Interviewer: How does a nanobody grip a surface where oily methionines and leucines lie beside aspartates and glutamates that prefer water? That is the problem posed by this site on the defective in cullin neddylation protein from Neoptera.

The target sequence: MMARKRRSTTEINTAENASVPKRRYTSAQRTHLEEMMVFNHKKCLSWYHKYTNDVGELGPEGMEKFCMDIGVDPEDLVMLVLAWKMSAKSMGYFSSAEWLKGLTELQCDSVKKLQSKLESLRLYFNDPLAFKSIYRYAYDFARDKDQRSMDIETAKLMLNLLLGKQWKLYTLFAKFIDQSKYRVINKDQWCNILEFSRSIATDLANYDIDGAWPVMLDEFVDWIKNSNS

The starting nanobody: AVQLQASGGGFVQPGGSLRLSCAASGFTSGIFRMNWFRQAPGKEREFVSEIMVSDGRTYYADSVKGRFTISRDNSKNTVYLQMNSLRAEDTATYYCAKTVRIPVTGVDRQYWGQGTQVTVSS

Backbone model:
């Protein structure tokens, strides 16, 4: 872990000369109140270090404590939204820079402040554009960093998490993948699975075999049709 | 739902051997490990052995190294604990567990089977 510089935001330099009535508050009282309301980088970084391991990074053990403190089940999709806000590079880990980036954007330097934001973070899944961004982010976030493609086992896990409840054909797609020879999913396939899930009817009536779908999805459609014959 | 069935416990004299087995069924999403733990009366549950299902690597508590061997059956979802050179202090209820790593957060979640009693006495 690299040493952290003090930020100028830790200064106790507030605009204490604002129009205050003749009944005065001391500058220490006003500064303290402003610190409680204003995001504090030092407080946020100190909070991060409650969860760090022996090498100074937040990993799976710290993640469990973090989830417990904010009252979130580790399986809750809100954790993916949070990782997305942090631009976190690796599943299961937050660096101090990622933590600060995401929590500065959210203006959260404490457990209580983050807890108050959890519902608004969950609403990102209801926004089709935000969901698409999160879904595309998840590919690079979850794949092994020394590989250009996502291994099929990781892909099945992430697809179940992201699409398993809302895509009616998901169970069939998972079965198709299990019976297939695919060992990896590339990013084009990953992104087109989402588009397929949103735009193609359950009965496949609007699937265009002559369209620009990846071969994998042509094969899936054929597989369904042959299974129903 | 994940279900674990442990068996193979019993009575044995010091220096004897037993083989425990743990059959796991049910879908889990994630990378997982199979574990053996034990608990003697009035003591905390302690780690005994672990196998990483993906690559077969094994780990042992110091107290059982060289005497116990964990293995698995590739054609069945079954894990074994071969216990040799048993001692009175190995007397305990033995539990098998499955540890699954949750995607995104990397947090581990454990599933436990029913215990099987191992009693080592003369």
């Amino acid at each position: 872990m690299m040493a952290r510089k003090r930020r100028s935001t830790t200064e106790i330099n507030t605009a204490e000369n604002a129009s205050v009535p003749k009944r005065r508050y001391t500058s220490a009282q006003r500064t303290h109140l402003e610190e409680m309301m204003v995001f504090n980088h030092k407080k946020c970084l100190s909070w991060y270090h409650k969860y760090t391991n022996d090498v100074g990074e937040l990993g799976p053990e710290g993640m469990e404590k973090f989830c417990m403190d904010i009252g979130v089940d580790p399986e809750d999709l809100v954790m993916l939204v949070l990782a997305w806000k942090m631009s976190a590079k690796s599943m299961g880990y937050f660096s101090s820079a990622e933590w600060l980036k995401g929590l500065t954007e959210l203006q959260c330097d404490s457990v209580k402040k983050l807890q108050s934001k959890l519902e608004s973070l969950r609403l990102y899944f209801n926004d089709p554009l935000a969901f698409k961004s999160i879904y595309r982010y998840a590919y690079d976030f979850a794949r092994d960093k020394d590989q250009r493609s996502m291994d099929i086992e990781t892909a099945k896990l992430m697809l179940n998490l992201l699409l398993g409840k809302q895509w009616k054909l998901y169970t069939l797609f998972a079965k198709f993948i299990d019976q297939s020879k695919y060992r990896v999913i590339n990013k084009d396939q990953w992104c087109n699975i989402l588009e397929f899930s949103r735009s193609i009817a359950t009965d496949l009536a609007n699937y265009d075999i002559d369209g620009a779908w990846p071969v994998m999805l042509d094969e899936f459609v054929d597989w369904i049709k042959n299974s129903n014959s | 739902a994940v279900q674990l069935q442990a068996s193979g416990g019993g009575f044995v004299q010091p220096g004897g051997s037993l083989r425990l087995s743990c059959a796991a069924s049910g879908f889990t999403s994630g990378i997982f490990r199979m574990n053996w733990f034990r608990q003697a009366p009035g003591k905390e549950r302690e780690f005994v052995s672990e196998i990483m299902v993906s690559d077969g690597r094994t780990y042992y508590a110091d107290s059982v190294k060289g005497r116990f061997t964990i293995s698995r059956d590739n054609s069945k979802n079954t894990v074994y604990l071969q216990m040799n050179s048993l001692r009175a202090e190995d007397t305990a209820t033995y539990y098998c567990a499955k540890t699954v790593r949750i995607p995104v957060t990397g947090v581990d979640r454990q599933y436990w089977g029913q215990g099987t009693q191992v009693t080592v006495s003369s």

Designer: Every structure and outcome here comes from prediction, and none from a binding measurement. Numbering runs sequentially along each chain, without an antibody scheme. Each mutant is built on the best design so far, the template, and compared with it.

Interviewer: What does V107F do in the binder's CDR3?

Designer: Val107 rests against the target's Met63, Glu64 and Pro74. The replacement is predicted to destabilize the complex. No reliable binding geometry emerges, so I can only infer that the ring is too bulky there. Valine stays.

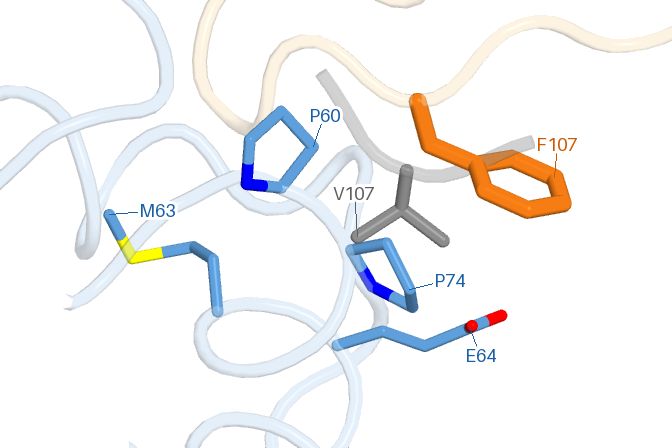
V107F beside target Pro60, Met63, Glu64 and Pro74, with the old side chain gray, the new one orange and target residues blue. Only one of the repeated predictions is pictured each time, with dashes for its possible hydrogen bonds; the discussion ignores those that don't recur across predictions.

Interviewer: And D108E, next door?

Designer: Asp108 has no persistent contact with the target. Predicted binding is improved, and Glu108 enters the template. The glutamate has no steady partner either, but the binder's Arg101 now lies against target Met91 and hydrogen-bonds to its backbone. The benefit may be indirect, through how the loop sits.

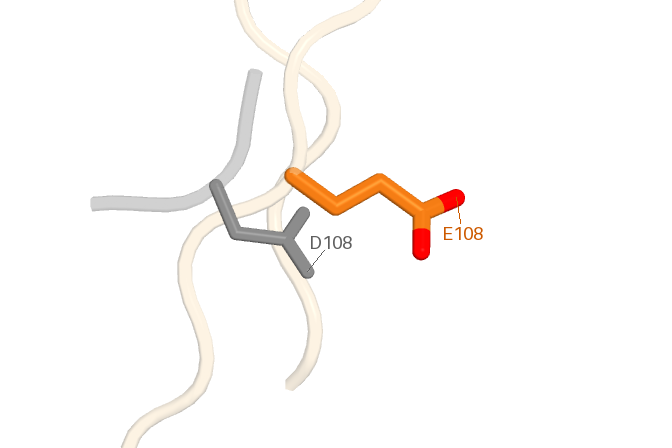
D108E, with no target residue near enough to draw.

Interviewer: What about R57N, in CDR2?

Designer: Arg57 only grazes the target's Asp144. Predicted binding is essentially unchanged, so the template stands. Asparagine finds no lasting contact, and binder Arg101 loses its packing against target Met91. Position 57 seems to contribute little in this template.

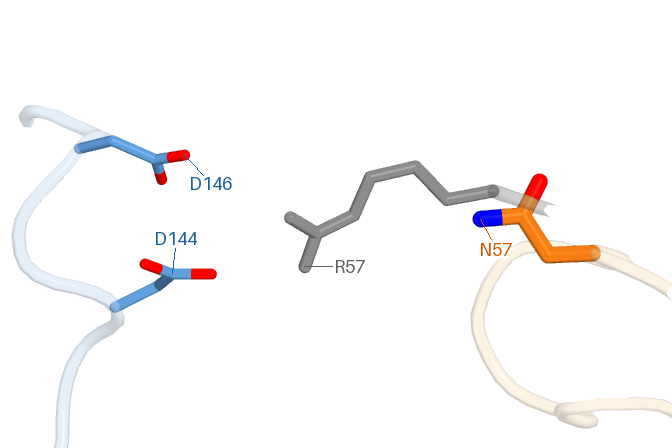
R57N near target Asp144 and Asp146.

Interviewer: Suppose two CDR3 valines change together, as V104L/V107W.

Designer: Val104 sits against target Met79 and Leu80, and Val107 against Met63, Glu64 and Pro74. The pair is predicted to destabilize the complex severely and is dropped. The nanobody cannot be placed with confidence. Tryptophan is a suspect, given the phenylalanine result, but this mutant cannot separate the two replacements.

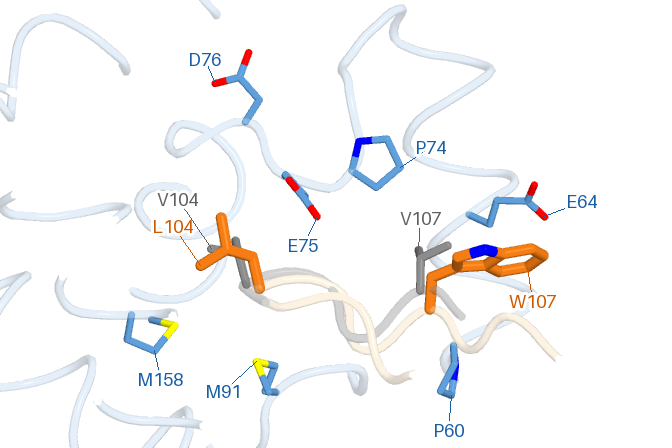
V104L/V107W among target Pro60, Glu64, Pro74, Glu75, Asp76, Met91 and Met158.

Interviewer: How does I102D fare?

Designer: Ile102, in CDR3, leans on the target's Pro74 and Glu75. Predicted binding is reduced, so isoleucine remains. Aspartate keeps only Glu75, and putting one acid against another probably costs something. Binder Arg101 also loses its hydrogen bond to Met91. Gains elsewhere do not compensate: binder Val104 reaches target Phe141 and forms a backbone hydrogen bond with Gly92, and binder Arg109 makes a salt bridge to Glu75.

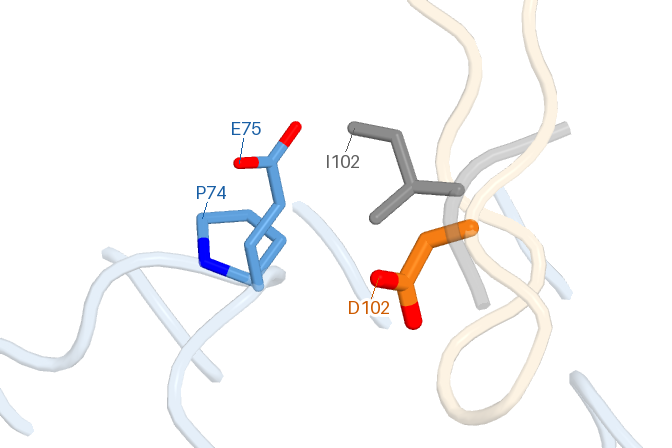
I102D beside target Pro74 and Glu75.

Interviewer: What happens with V107P?

Designer: This gives up the valine lying on target Met63, Glu64 and Pro74. It is predicted to destabilize the complex and is not kept. Proline merely brushes target Pro60 and Glu64, and the nanobody shifts. Again, binder Val104 gains the Gly92 and Phe141 contacts while Arg101 loses its hydrogen bond. Valine plausibly fills a space that proline cannot match and aromatic rings overfill.

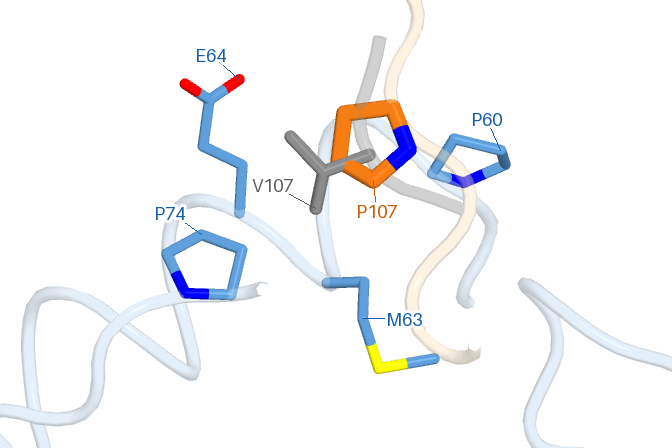
V107P with target Pro60, Met63, Glu64 and Pro74.

Interviewer: Back in CDR2, what does D55N do?

Designer: Asp55 makes glancing contact with target Gln147. Predicted binding stays about level, and the template keeps aspartate. Asparagine lightly touches Asp144 and Gln147, while binder Ser54 meets target Glu153 and binder Arg57 forms a salt bridge with target Asp146. Extra contacts do not necessarily make a better design.

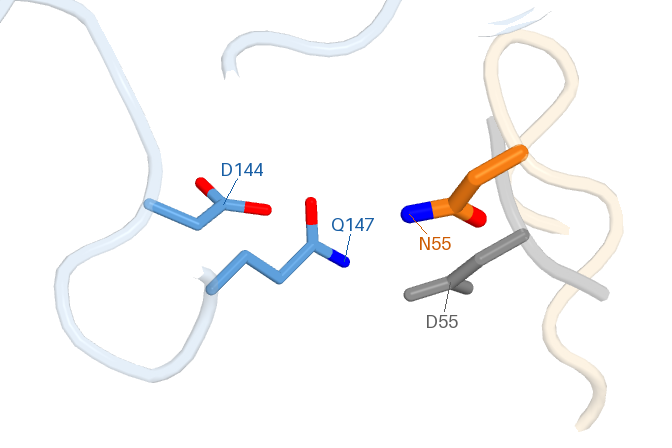
D55N near target Asp144 and Gln147.

Interviewer: And the double replacement S29R/T105R?

Designer: Ser29, in CDR1, just reaches target Leu157. Thr105, in CDR3, nestles among target Met63, Pro74 and Met79 and hydrogen-bonds to the Pro74 backbone. Predicted binding is greatly reduced, and neither replacement is carried forward. No dependable pose remains. A long, charged arginine probably fits badly in threonine's largely nonpolar niche, though position 29 may share the blame.

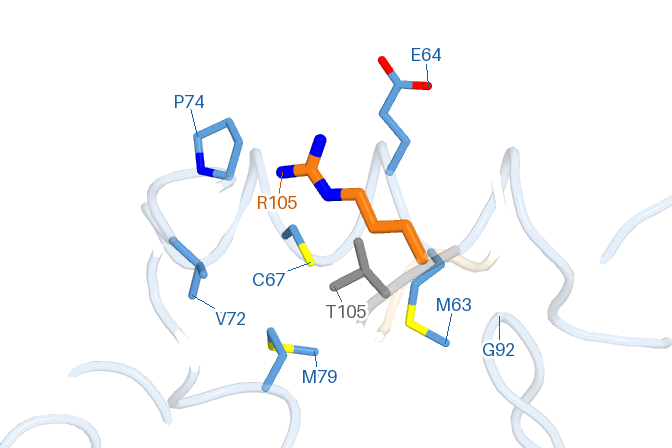
T105R among target Met63, Glu64, Cys67, Val72, Pro74, Met79 and Gly92.

Interviewer: What if position 102 takes a positive charge, with I102K?

Designer: The isoleucine, as before, contacts target Pro74 and Glu75. Predicted binding is about unchanged, and the template stays. Lysine keeps only Glu75, and binder Pro103 comes away from target Leu157. Since lysine and aspartate both lose Pro74, aspartate's penalty more likely reflects its negative charge or shorter reach.

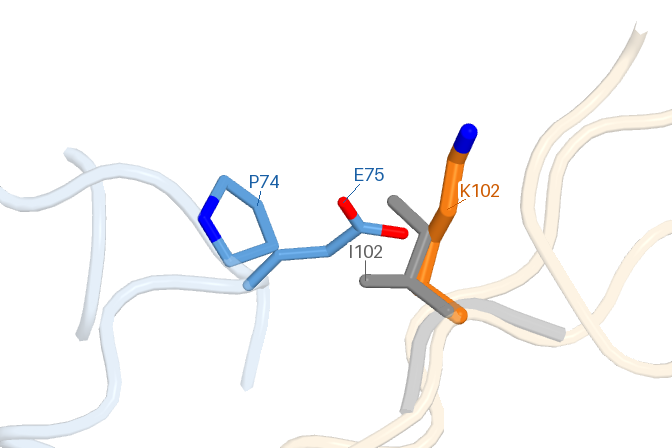
I102K beside target Pro74 and Glu75.

Interviewer: How about D55L?

Designer: It replaces the aspartate that skims target Gln147. The mutant is predicted to be about as stable a partner as the template and is not adopted. Leucine grazes target Asp144, Gln147 and Asp151, and binder Arg57 again pairs with Asp146. Acid, amide and hydrocarbon fare alike, suggesting a peripheral position.

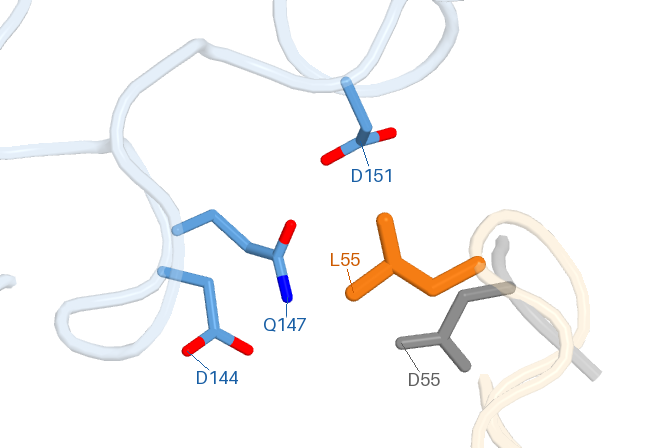
D55L near target Asp144, Gln147 and Asp151.

Interviewer: And R57S?

Designer: The template's Arg57 still has only its faint contact with target Asp144. Predicted binding hardly moves, so arginine stays. Serine has no steady partner. Binder Val104 gains the backbone hydrogen bond to target Gly92, while binder Arg101 and Pro103 lose packing against Met91 and Leu161, respectively. As with asparagine, the long side chain appears dispensable here.

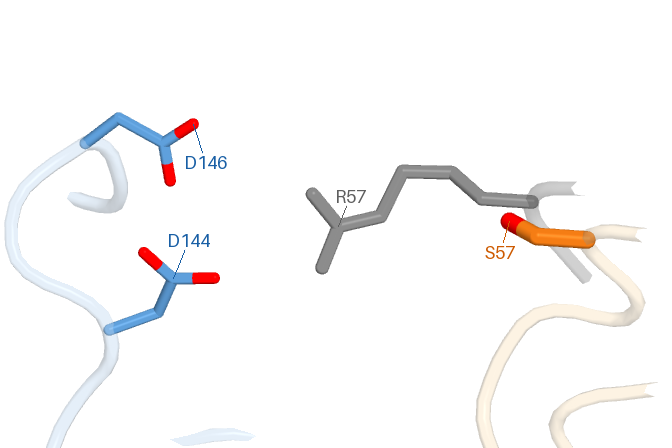
R57S near target Asp144 and Asp146.

Interviewer: What comes of R33Y/M52R?

Designer: Neither Arg33 in CDR1 nor Met52 in CDR2 touches the target consistently. Together the replacements are predicted to stabilize the complex, and both join the template. Arg52 forms salt bridges with target Asp144 and Asp151 and a hydrogen bond to Thr154. Binder Arg57 now pairs with target Asp146 and rests on Gln147. A positive charge meeting this acidic loop is the likeliest explanation. Tyr33 makes no steady contact, but an indirect contribution cannot be excluded.

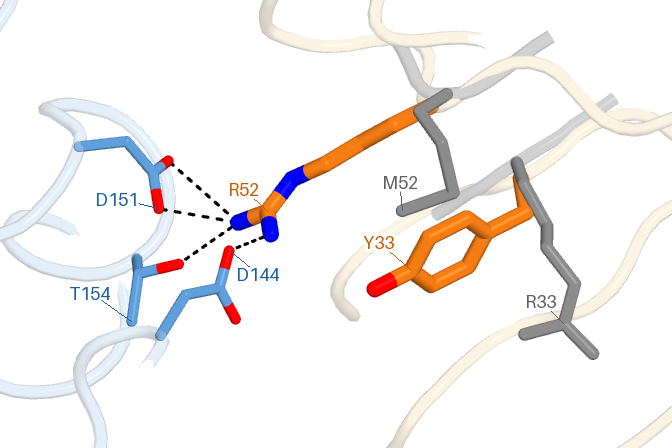
R33Y/M52R with target Asp144, Asp151 and Thr154.

Interviewer: What does V104L do by itself?

Designer: Val104 lies against target Met79 and Leu80. Predicted binding is effectively unchanged, and valine is retained. Leucine contacts target Glu75, Leu77, Leu80, Met158 and Leu161, while binder Pro103 loses Leu157. This hydrophobic patch seems to accept either side chain. That points further toward tryptophan as the trouble in V104L/V107W, although the template now differs.

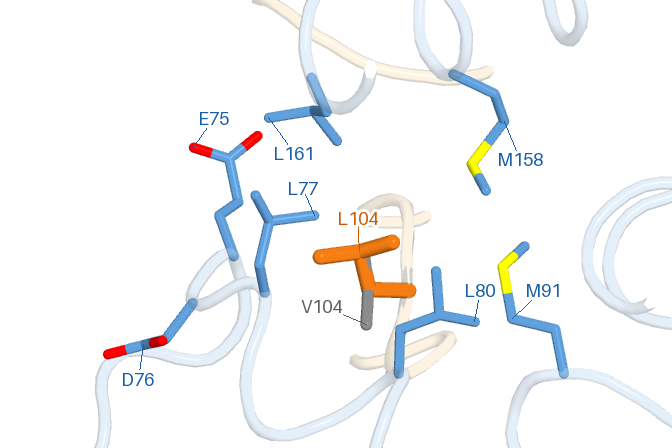
V104L among target Glu75, Asp76, Leu77, Leu80, Met91, Met158 and Leu161.

Interviewer: And its neighbor, with P103I?

Designer: Pro103 sits on the target's helical residues Leu157 and Leu161. Predicted binding is much the same, so proline stays. Isoleucine keeps both contacts and adds Met91 and Met158, and binder Arg101 gains a salt bridge to target Asp144. Apparently either nonpolar side chain covers this surface adequately.

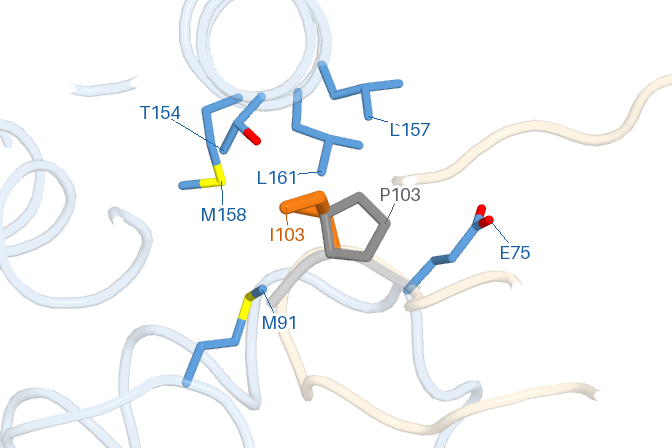
P103I with target Glu75, Met91, Thr154, Leu157, Met158 and Leu161.

Interviewer: What about exchanging one base for another, R52K?

Designer: Arg52 bridges to target Asp144 and Asp151 and hydrogen-bonds to Thr154. With lysine, predicted binding is improved, making this mutant the template. Lys52 keeps both salt bridges but lacks the hydrogen bond, so the contacts do not explain the gain. Its smaller charged tip may fit between the two acids more easily.

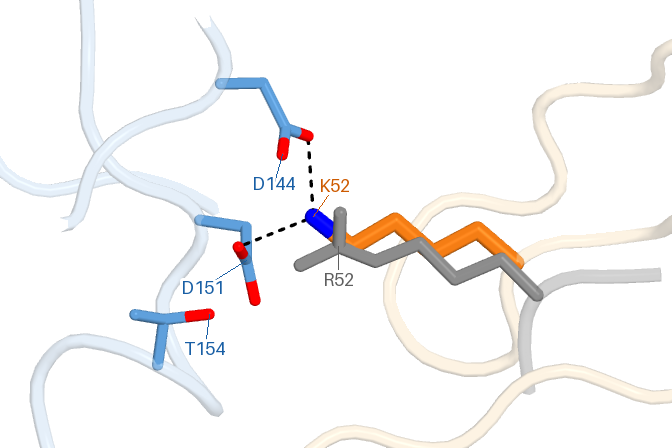
R52K beside target Asp144, Asp151 and Thr154.

Interviewer: How does I31Q/P103H turn out?

Designer: Ile31, in CDR1, touches target Thr154, and Pro103 now lies on Leu157 and Met158. The pair is predicted to destabilize the complex and is set aside. Gln31 hydrogen-bonds to target Asp151 and Thr154, and His103 contacts Met91, Leu157 and Met158, while binder Ser54 loses its hydrogen bond to Asp151. Glutamine may compete with that serine, or histidine may be too polar for its surroundings. Either could be responsible.

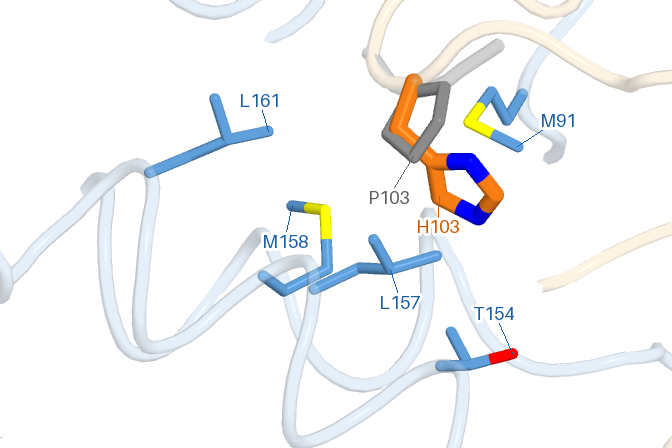
P103H among target Met91, Thr154, Leu157, Met158 and Leu161.

Interviewer: Which design ranks highest overall?

Designer: The one carrying R33Y/M52K/D108E. Its predicted binding is greatly improved over the start, and its interface is modelled with confidence.

Its sequence: AVQLQASGGGFVQPGGSLRLSCAASGFTSGIFYMNWFRQAPGKEREFVSEIKVSDGRTYYADSVKGRFTISRDNSKNTVYLQMNSLRAEDTATYYCAKTVRIPVTGVERQYWGQGTQVTVSS

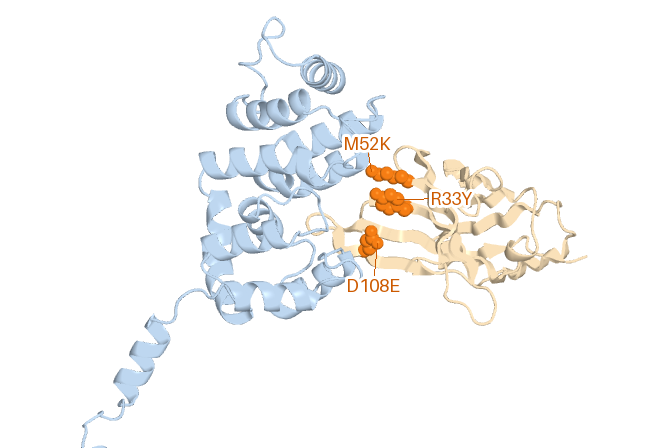
The whole final complex, with the target pale blue, the binder pale orange and side chains that differ from the start as orange spheres.

Interviewer: So what does this target want from a binder?

Designer: The predictions favor a compact, mostly nonpolar stretch of CDR3. Val107 fits against target Met63, Glu64 and Pro74, and Thr105 combines packing with hydrogen bonds to the Pro74 and Gly92 backbones. Proline or isoleucine at binder position 103, and valine or leucine at 104, suit the target's leucines and methionines. Position 102 takes isoleucine or lysine. Glutamate is preferred to aspartate at 108, and in the final complex it touches target Pro60.

They also favor positive charge facing the target's acidic loop, particularly lysine at binder position 52, paired with Asp144 and Asp151. Binder Arg57 and Arg101 add salt bridges to that loop, though positions 55 and 57 are tolerant in an earlier template.

The predictions argue against aromatic rings or proline at 107, and against aspartate at 102 beside target Glu75. Arginine at 105 and histidine at 103 also look risky, but that evidence comes only from double mutants.